The starting design is an 88-residue minibinder that lays its first and third helices against a recombinase family protein from Enterobacterales.

Target: MQYAYIRVSSSDQNTARQEEALLKAGFQPDKIYVEHASAKDTNRPELQKLLEQLRPGDTLLVHSIDRLCRNMMDMCAVTTRLREMGVTLIFLKEQLTFNAGTSNPMQELQLHMMSAFSQFERALLKERQAKCNTAMAIT

Starting binder: SDAAENRIAKRFFKKILLLIEEFMRLVREANSPASEEMLRKARKLYRKVKRSHDAATPDSDPDENERLVDAYVGELFMLSVEFEKALQ

Here is the predicted structure of the unmutated complex.
């Protein structure tokens, strides 16, 4: 099935622009999930419902990266999760597709950027946990 | 420690420099009308990352260095998206 995720803020609640972009790109989503949340909001109940419905072979359509991801950490997490689920992710504005089969050299580099950033974040978390544990032991 | 965090960040600034070099290589190989402008943007990013790499010492601010790593990886990723879109 083709699913679409649309996110609008309280200041711009009009979904028609994103829906029109999907149609102009030649997509007719079978189901559309609309989230009323700001870009910074971590609470995304409609996204969670959508993720629970996705099955291998499904496609998730999003107008642009900023509708789904707040930062590179979100990008890493969502692309990893959807790949593990066998779901194709398409960003229309960026013309970016993940899990679309054979990768090209630029897509391989993009995956390497995300992997490298994840390694950096894990290294910092380990160092901070060790620092925190030492401080607690001294006190 | 702060020094250990700054050492981690310095290592990852170096990794970002290597990723930018690979990006520039792919942009040159594409030999597209968009390549020259993209190489200018990539070299500008390279210089920013190089300055941050060289400024990262044990006495640096580890929170600022973490913020910069995040920002630079994000900027490089978006340049790659921009370039692929321009090839289409």
């Amino acid at each position: 099935m083709q699913y679409a995720y649309i996110r609008v803020s309280s200041s711009d609640q009009n979904t028609a622009r994103q829906e029109e972009a999907l149609l102009k790109a030649g997509f007719q989503p079978d189901k559309i999930y609309v989230e009323h949340a700001s870009a910074k909001d971590t609470n995304r109940p409609e996204l969670q419902k959508l993720l629970e419905q996705l099955r291998p072979g499904d496609t998730l359509l999003v107008h642009s990266i900023d509708r789904l991801c707040r930062n590179m950490m979100d990008m890493c997490a969502v692309t990893t999760r959807l790949r593990e689920m066998g779901v194709t992710l398409i960003f229309l504005k960026e013309q970016l597709t993940f899990n679309a089969g054979t990768s090209n050299p630029m897509q391989e580099l993009q995956l390497h950027m995300m992997s490298a950033f994840s390694q950096f974040e894990r290294a910092l978390l380990k160092e901070r946990q060790a620092k925190c544990n030492t401080a607690m032991a001294i006190t | 420690s702060d020094a250990a965090e700054n050492r981690i960040a310095k290592r990852f600034f170096k990794k970002i420099l290597l990723l930018i070099e690979e990006f520039m290589r792919l942009v040159r190989e594409a030999n597209s009308p968009a390549s020259e402008e993209m190489l200018r943007k990539a070299r500008k990013l390279y210089r920013k990352v190089k300055r941050s790499h060289d400024a990262a010492t044990p006495d640096s601010d580890p929170d600022e260095n973490e913020r910069l790593v995040d920002a630079y990886v994000g900027e490089l990723f978006m340049l790659s998206v921009e370039f692929e879109k321009a090839l289409q």

The binder covers a mostly hydrophobic helical face of the target, from Met106 to Leu124, with salt bridges to Arg128 and Lys131 at one end. Binder Phe77 sits among the target's Met72, Met75, Leu96, Gln110, Met113 and Met114. All structures and outcomes here are computed, not measured. Each candidate makes replacements in the parent, the best binder so far.

## Positions 8, 73 and 76

For Ile8 to Gln, Val73 to Met and Leu76 to Ile, the predicted verdict is neutral. Gln8 largely withdraws from the target's Phe120 to Glu127 stretch, Met73 adds target Met113, and Ile76 keeps its partner. Loss and gain may cancel.

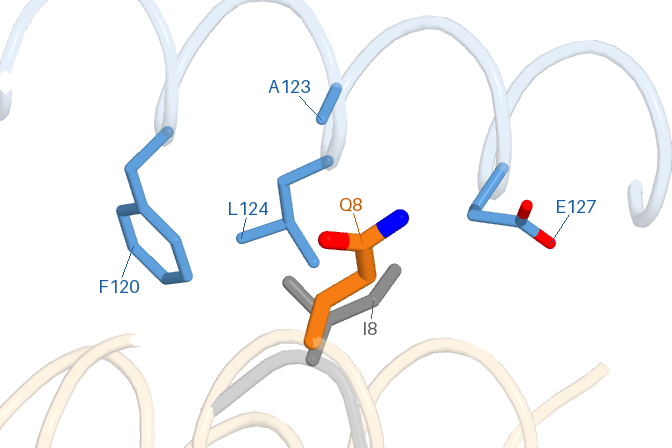
Ile8 to Gln near target Phe120, Ala123, Leu124 and Glu127, with the old side chain gray, the new orange and the target blue. Each close-up shows one of several predicted models, with close polar atoms joined by dashes; the text counts only contacts that most of the models share.

## Positions 4 and 85

Ala4 to Lys with Lys85 to Trp is predicted to be affinity-neutral. Lys4 still meets target Glu127, without a salt bridge. Trp85 trades a hydrogen bond to the target's Lys93 backbone for contact with Leu96, apparently an even exchange.

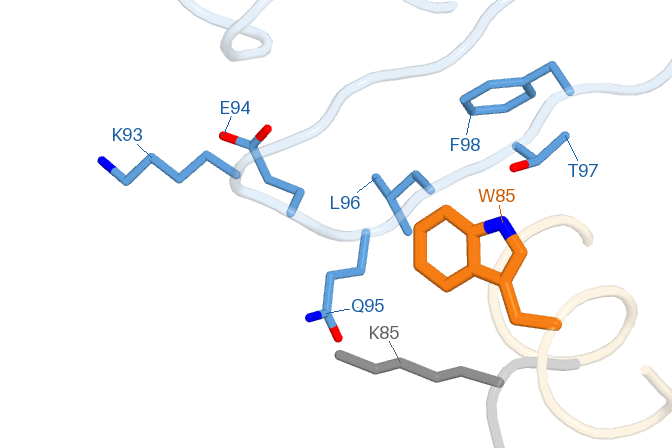
Lys85 to Trp beside target Lys93 through Phe98.

## Positions 12 and 63

Phe12 to His and Asp63 to Asn leave the modelled binder about as sticky as before. His12 keeps target Phe120 but loses Ala116 and Gln119, and Asn63 forfeits the Arg128 salt bridge. The contacts don't explain this tolerance.

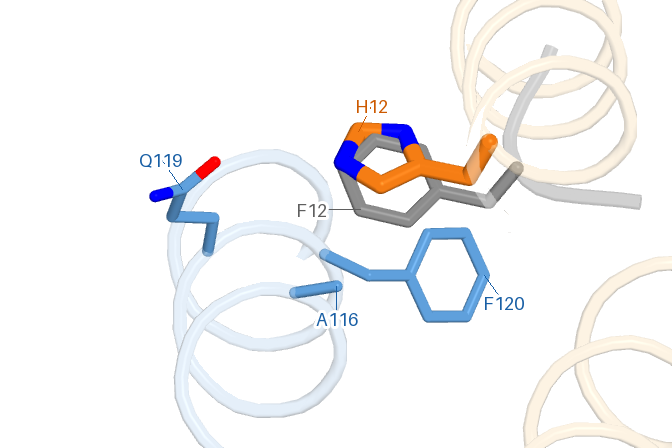
Phe12 to His near target Ala116, Gln119 and Phe120.

## Positions 70 and 85

Against the parent, Asp70 to Phe with Lys85 to Arg ranks level for predicted binding. Phe70 spreads from target Phe117 onto Phe120 and Glu121, while Arg85 moves the backbone hydrogen bond to target Glu94. Binder Asp2 loses its salt bridge, perhaps offsetting the added packing.

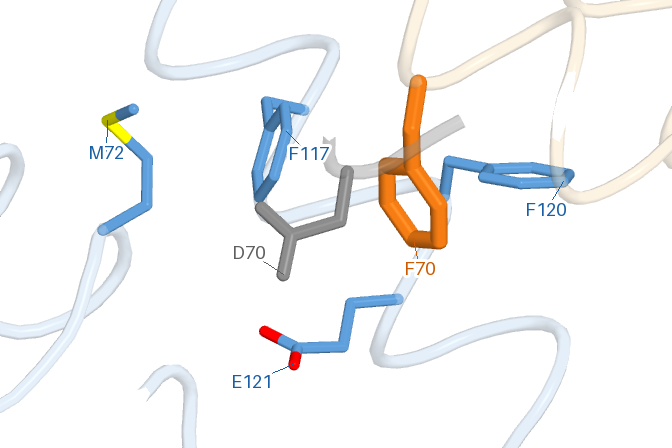
Asp70 to Phe among target Met72, Phe117, Phe120 and Glu121.

## Position 2

Asp2 to Asn looks like a wash in the prediction. The salt bridge to target Lys131 becomes a hydrogen bond, suggesting that charge is dispensable at this end of the binder.

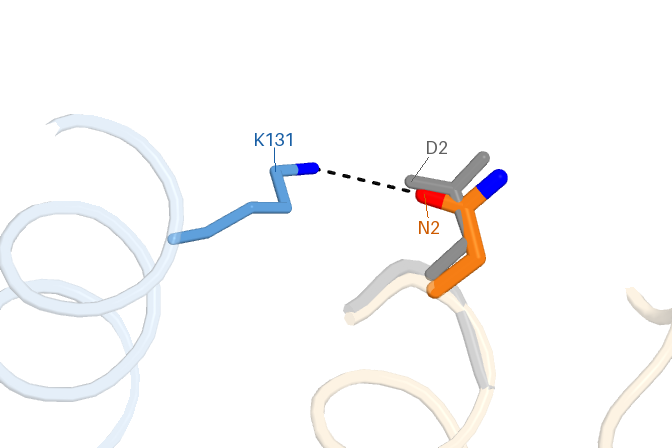
Asp2 to Asn beside target Lys131.

## Position 26

The binder carrying Leu26 to Ala matches the parent in computed binding. Leucine covers target Pro105, Met106 and Leu109, whereas alanine only grazes Met106, so this edge probably contributes little.

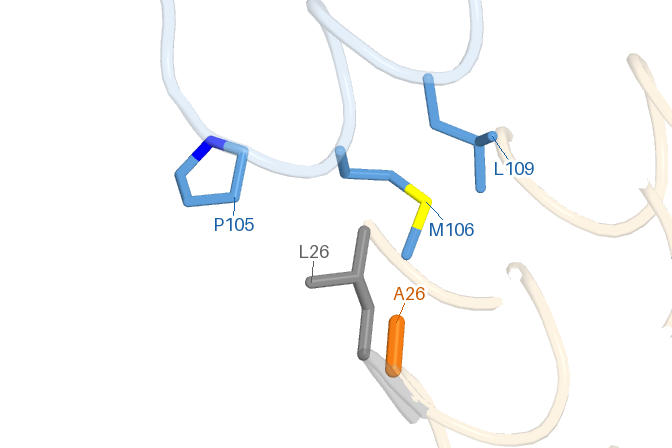
Leu26 to Ala near target Pro105, Met106 and Leu109.

## Positions 19 and 84

For Leu19 to Phe with Glu84 to Gln, the predicted verdict is favorable. Phe19 retains target His112 and Met113 and adds Leu109 and Ala116, while Gln84 keeps the Met106 contact and Gln110 hydrogen bond. A broad ring covering more hydrophobic surface is the likelier cause, though neither replacement is isolated. This candidate becomes the parent.

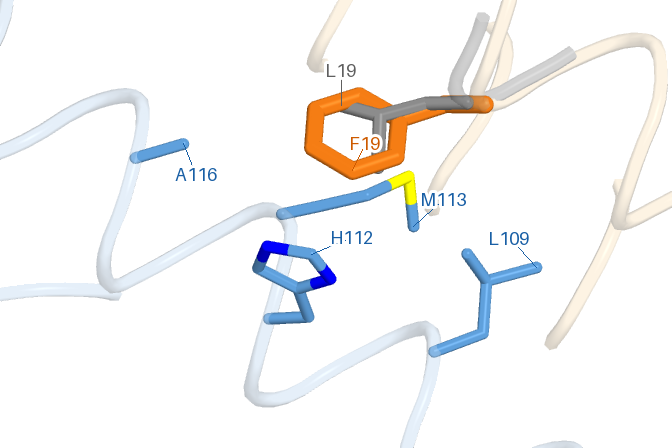
Leu19 to Phe against target Leu109, His112, Met113 and Ala116.

## Positions 5, 77 and 85

Glu5 to Asp, Phe77 to Met and Lys85 to Arg are together predicted to reduce affinity. Met77 loses target Met75, Leu96 and Phe98, suggesting that a flexible chain fills this pocket less well than a ring. But the shorter Asp5 also drops both salt bridges and sits near target Glu127, and Arg85 loses the backbone hydrogen bond, so the cost may be shared. The parent stays.

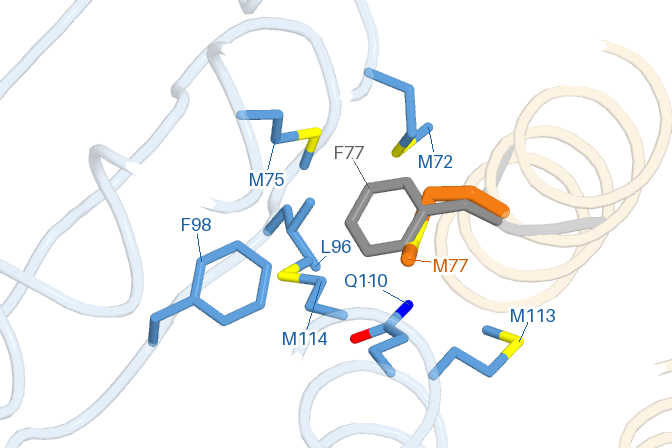
Phe77 to Met among target Met72, Met75, Leu96, Phe98, Gln110, Met113 and Met114.

## Position 40

Arg40 to Lys makes the modelled binder no more or less sticky. The position lies on the second helix, where neither side chain steadily contacts the target.

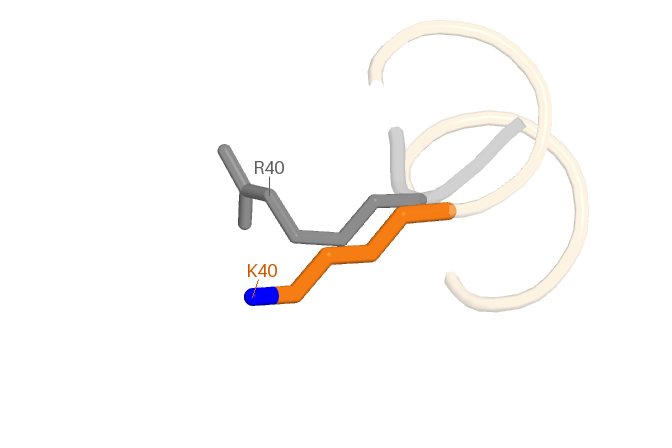
Arg40 to Lys, with no target residue close enough to draw.

## Position 74

Compared with the parent, Gly74 to Trp ranks higher for predicted binding. Glycine only skims target Met72, whereas the indole lies against Ile65, Arg70, Asn71, Met72 and Met75, apparently filling vacant space. Binder Asp70 also gains hydrogen bonds to the target's Met72 and Met73 backbone. This lone replacement earns the credit and is carried forward.

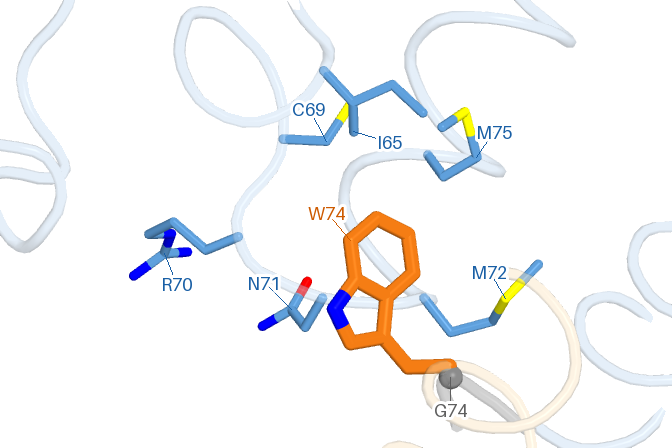
Gly74 to Trp beside target Ile65, Cys69, Arg70, Asn71, Met72 and Met75.

## Positions 73 and 80

Val73 to Phe with Ser80 to Thr looks like a draw in the model. Phe73 extends from target Met72 to Met113, Ala116 and Phe117, and Thr80 preserves the Gln110 hydrogen bond. Binder residues 12 and 69 lose Phe117, so the ring may merely displace its neighbors.

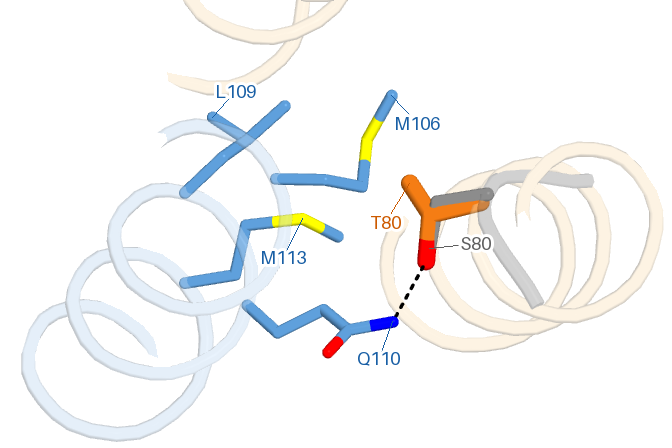
Ser80 to Thr near target Met106, Leu109, Gln110 and Met113.

## Positions 5, 77 and 85

With Glu5 to Gln, Phe77 to Tyr and Lys85 to Arg, the binder falls far short of the parent in predicted binding. Tyr77 loses target Leu96 and Phe98, and its hydroxyl may be costly to bury. Gln5 reduces the Arg128 salt bridge to a hydrogen bond, and Arg85 bonds to target Gln95 instead of Lys93. Arg85 was tolerated earlier, so I suspect position 77, without proof. The parent stays.

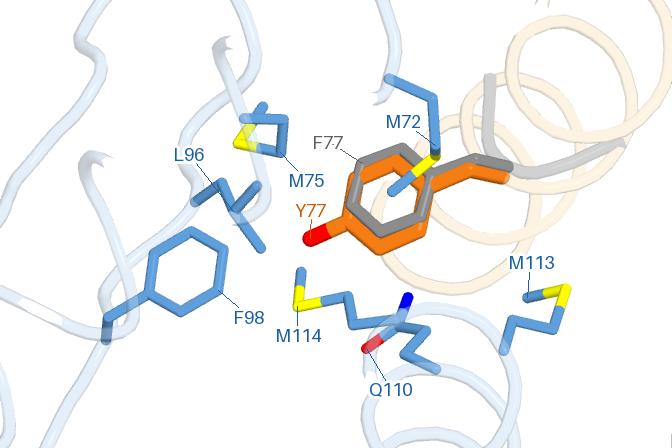
Phe77 to Tyr among target Met72, Met75, Leu96, Phe98, Gln110, Met113 and Met114.

## Positions 23 and 84

For Phe23 to Tyr with Gln84 to Glu, the computed verdict is neutral. Tyr23 keeps target Met106 but loses Leu109, and Glu84 hydrogen-bonds to Asn104 instead of Gln110. That glutamate can return without evident cost supports Phe19 as the source of the earlier gain.

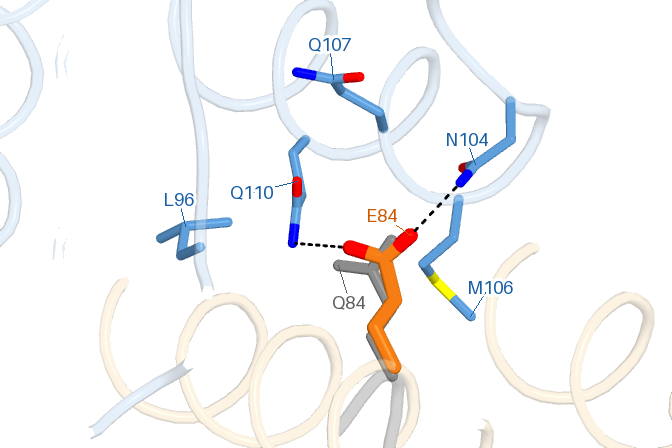
Gln84 to Glu near target Leu96, Asn104, Met106, Gln107 and Gln110.

## Positions 5 and 70

Glu5 to Asp with Asp70 to Ala is predicted to leave affinity unchanged. Asp5 loses the salt bridge to target Arg128, and Ala70 gives up both backbone hydrogen bonds, keeping only Phe117. Those bonds therefore seem incidental to the Trp74 gain, and Asp5 looks less responsible for the earlier decline.

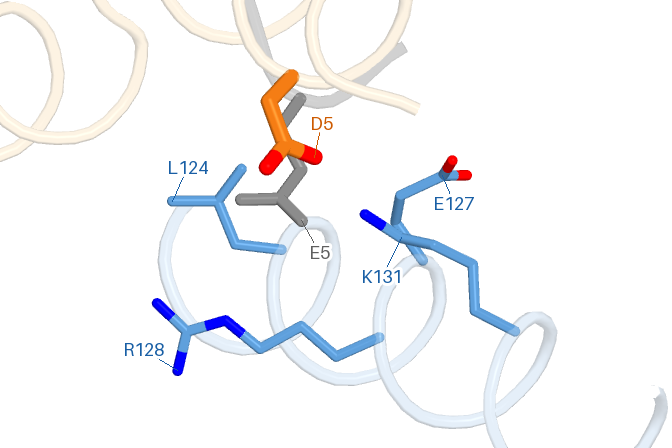
Glu5 to Asp near target Leu124, Glu127, Arg128 and Lys131.

## Positions 12, 70 and 73

Phe12 to Tyr, Asp70 to Glu and Val73 to Ala make the binder about equally sticky in the model. Tyr12 exchanges target Phe117 for Gln119 and hydrogen-bonds to the Phe120 backbone. Glu70 keeps its bond to target Met73 but loses Met72, which Ala73 still reaches. These small trades apparently balance.

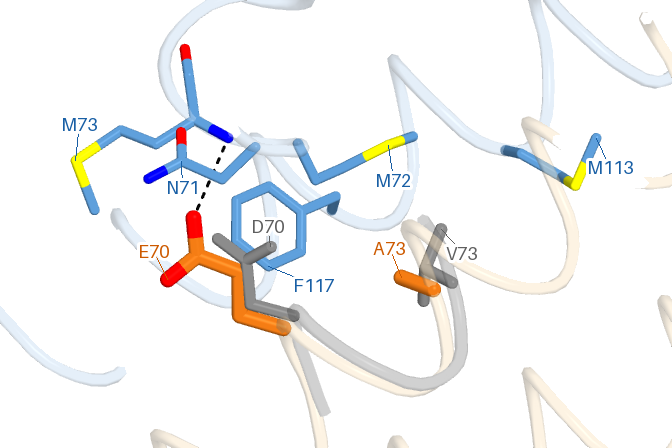
Asp70 to Glu and Val73 to Ala near target Asn71, Met72, Met73, Met113 and Phe117.

## Positions 18, 69 and 73

Set against the parent, Leu18 to Arg, Val69 to Ile and Val73 to Ala rank higher for predicted binding. Arg18 has no steady target partner, Ile69 keeps Phe117 and Phe120, and Ala73 keeps Met72. Binder Phe83 gains target Met106, but it does so in neutral candidates too. Isoleucine may fit the aromatic pair more snugly, though the contacts don't explain the gain. All three replacements are carried forward.

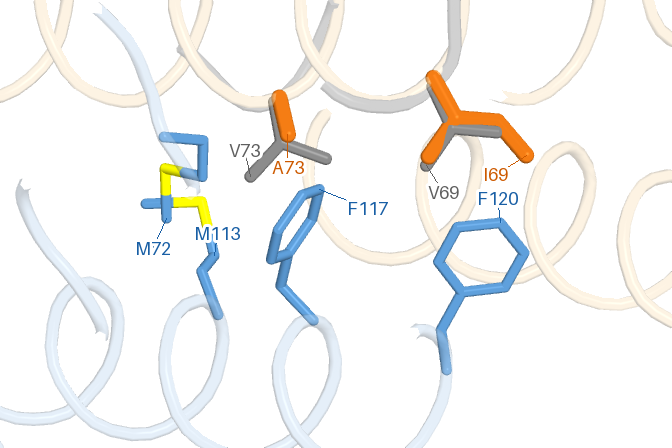
Val69 to Ile and Val73 to Ala near target Met72, Met113, Phe117 and Phe120.

## Positions 5, 22 and 88

Glu5 to Asp, Glu22 to Arg and Gln88 to Pro look like another wash in the prediction. Asp5 keeps its bridge to target Arg128 but loses Lys131, Arg22 adds a hydrogen bond to His112, and Pro88 leaves Gln95. These peripheral exchanges seem to matter little.

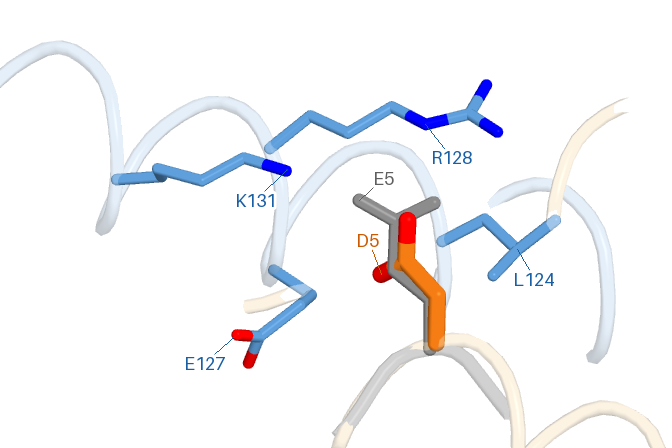
Glu5 to Asp beside target Leu124, Glu127, Arg128 and Lys131.

## What this target wants

The best design carries Arg18, Phe19, Ile69, Ala73, Trp74 and Gln84. It is predicted to bind far better than the start, with a confidently modelled interface.

Final binder: SDAAENRIAKRFFKKILRFIEEFMRLVREANSPASEEMLRKARKLYRKVKRSHDAATPDSDPDENERLIDAYAWELFMLSVEFQKALQ

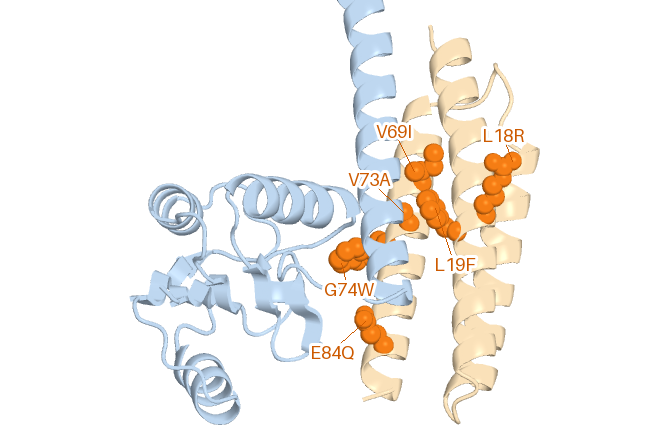
The final complex, with the target pale blue, the binder pale orange and the side chains that differ from the start as orange spheres.

The predictions favor aromatic side chains over the target's central hydrophobic surface. The clearest case is binder Trp74, against target Ile65, Met72 and Met75. Binder Phe19, across target Leu109 to Ala116, and Phe77, among the methionines, are supported only by combined replacements. Aliphatic side chains suit position 69 beside target Phe117 and Phe120, position 73 can stay small, and serine or threonine at 80 maintains the bond to target Gln110.

The predictions argue against methionine and especially tyrosine at 77, at least alongside replacements at 5 and 85. They do not reward extra bulk at 70 or 73, and they are largely indifferent to the individual salt bridges and hydrogen bonds around the rim.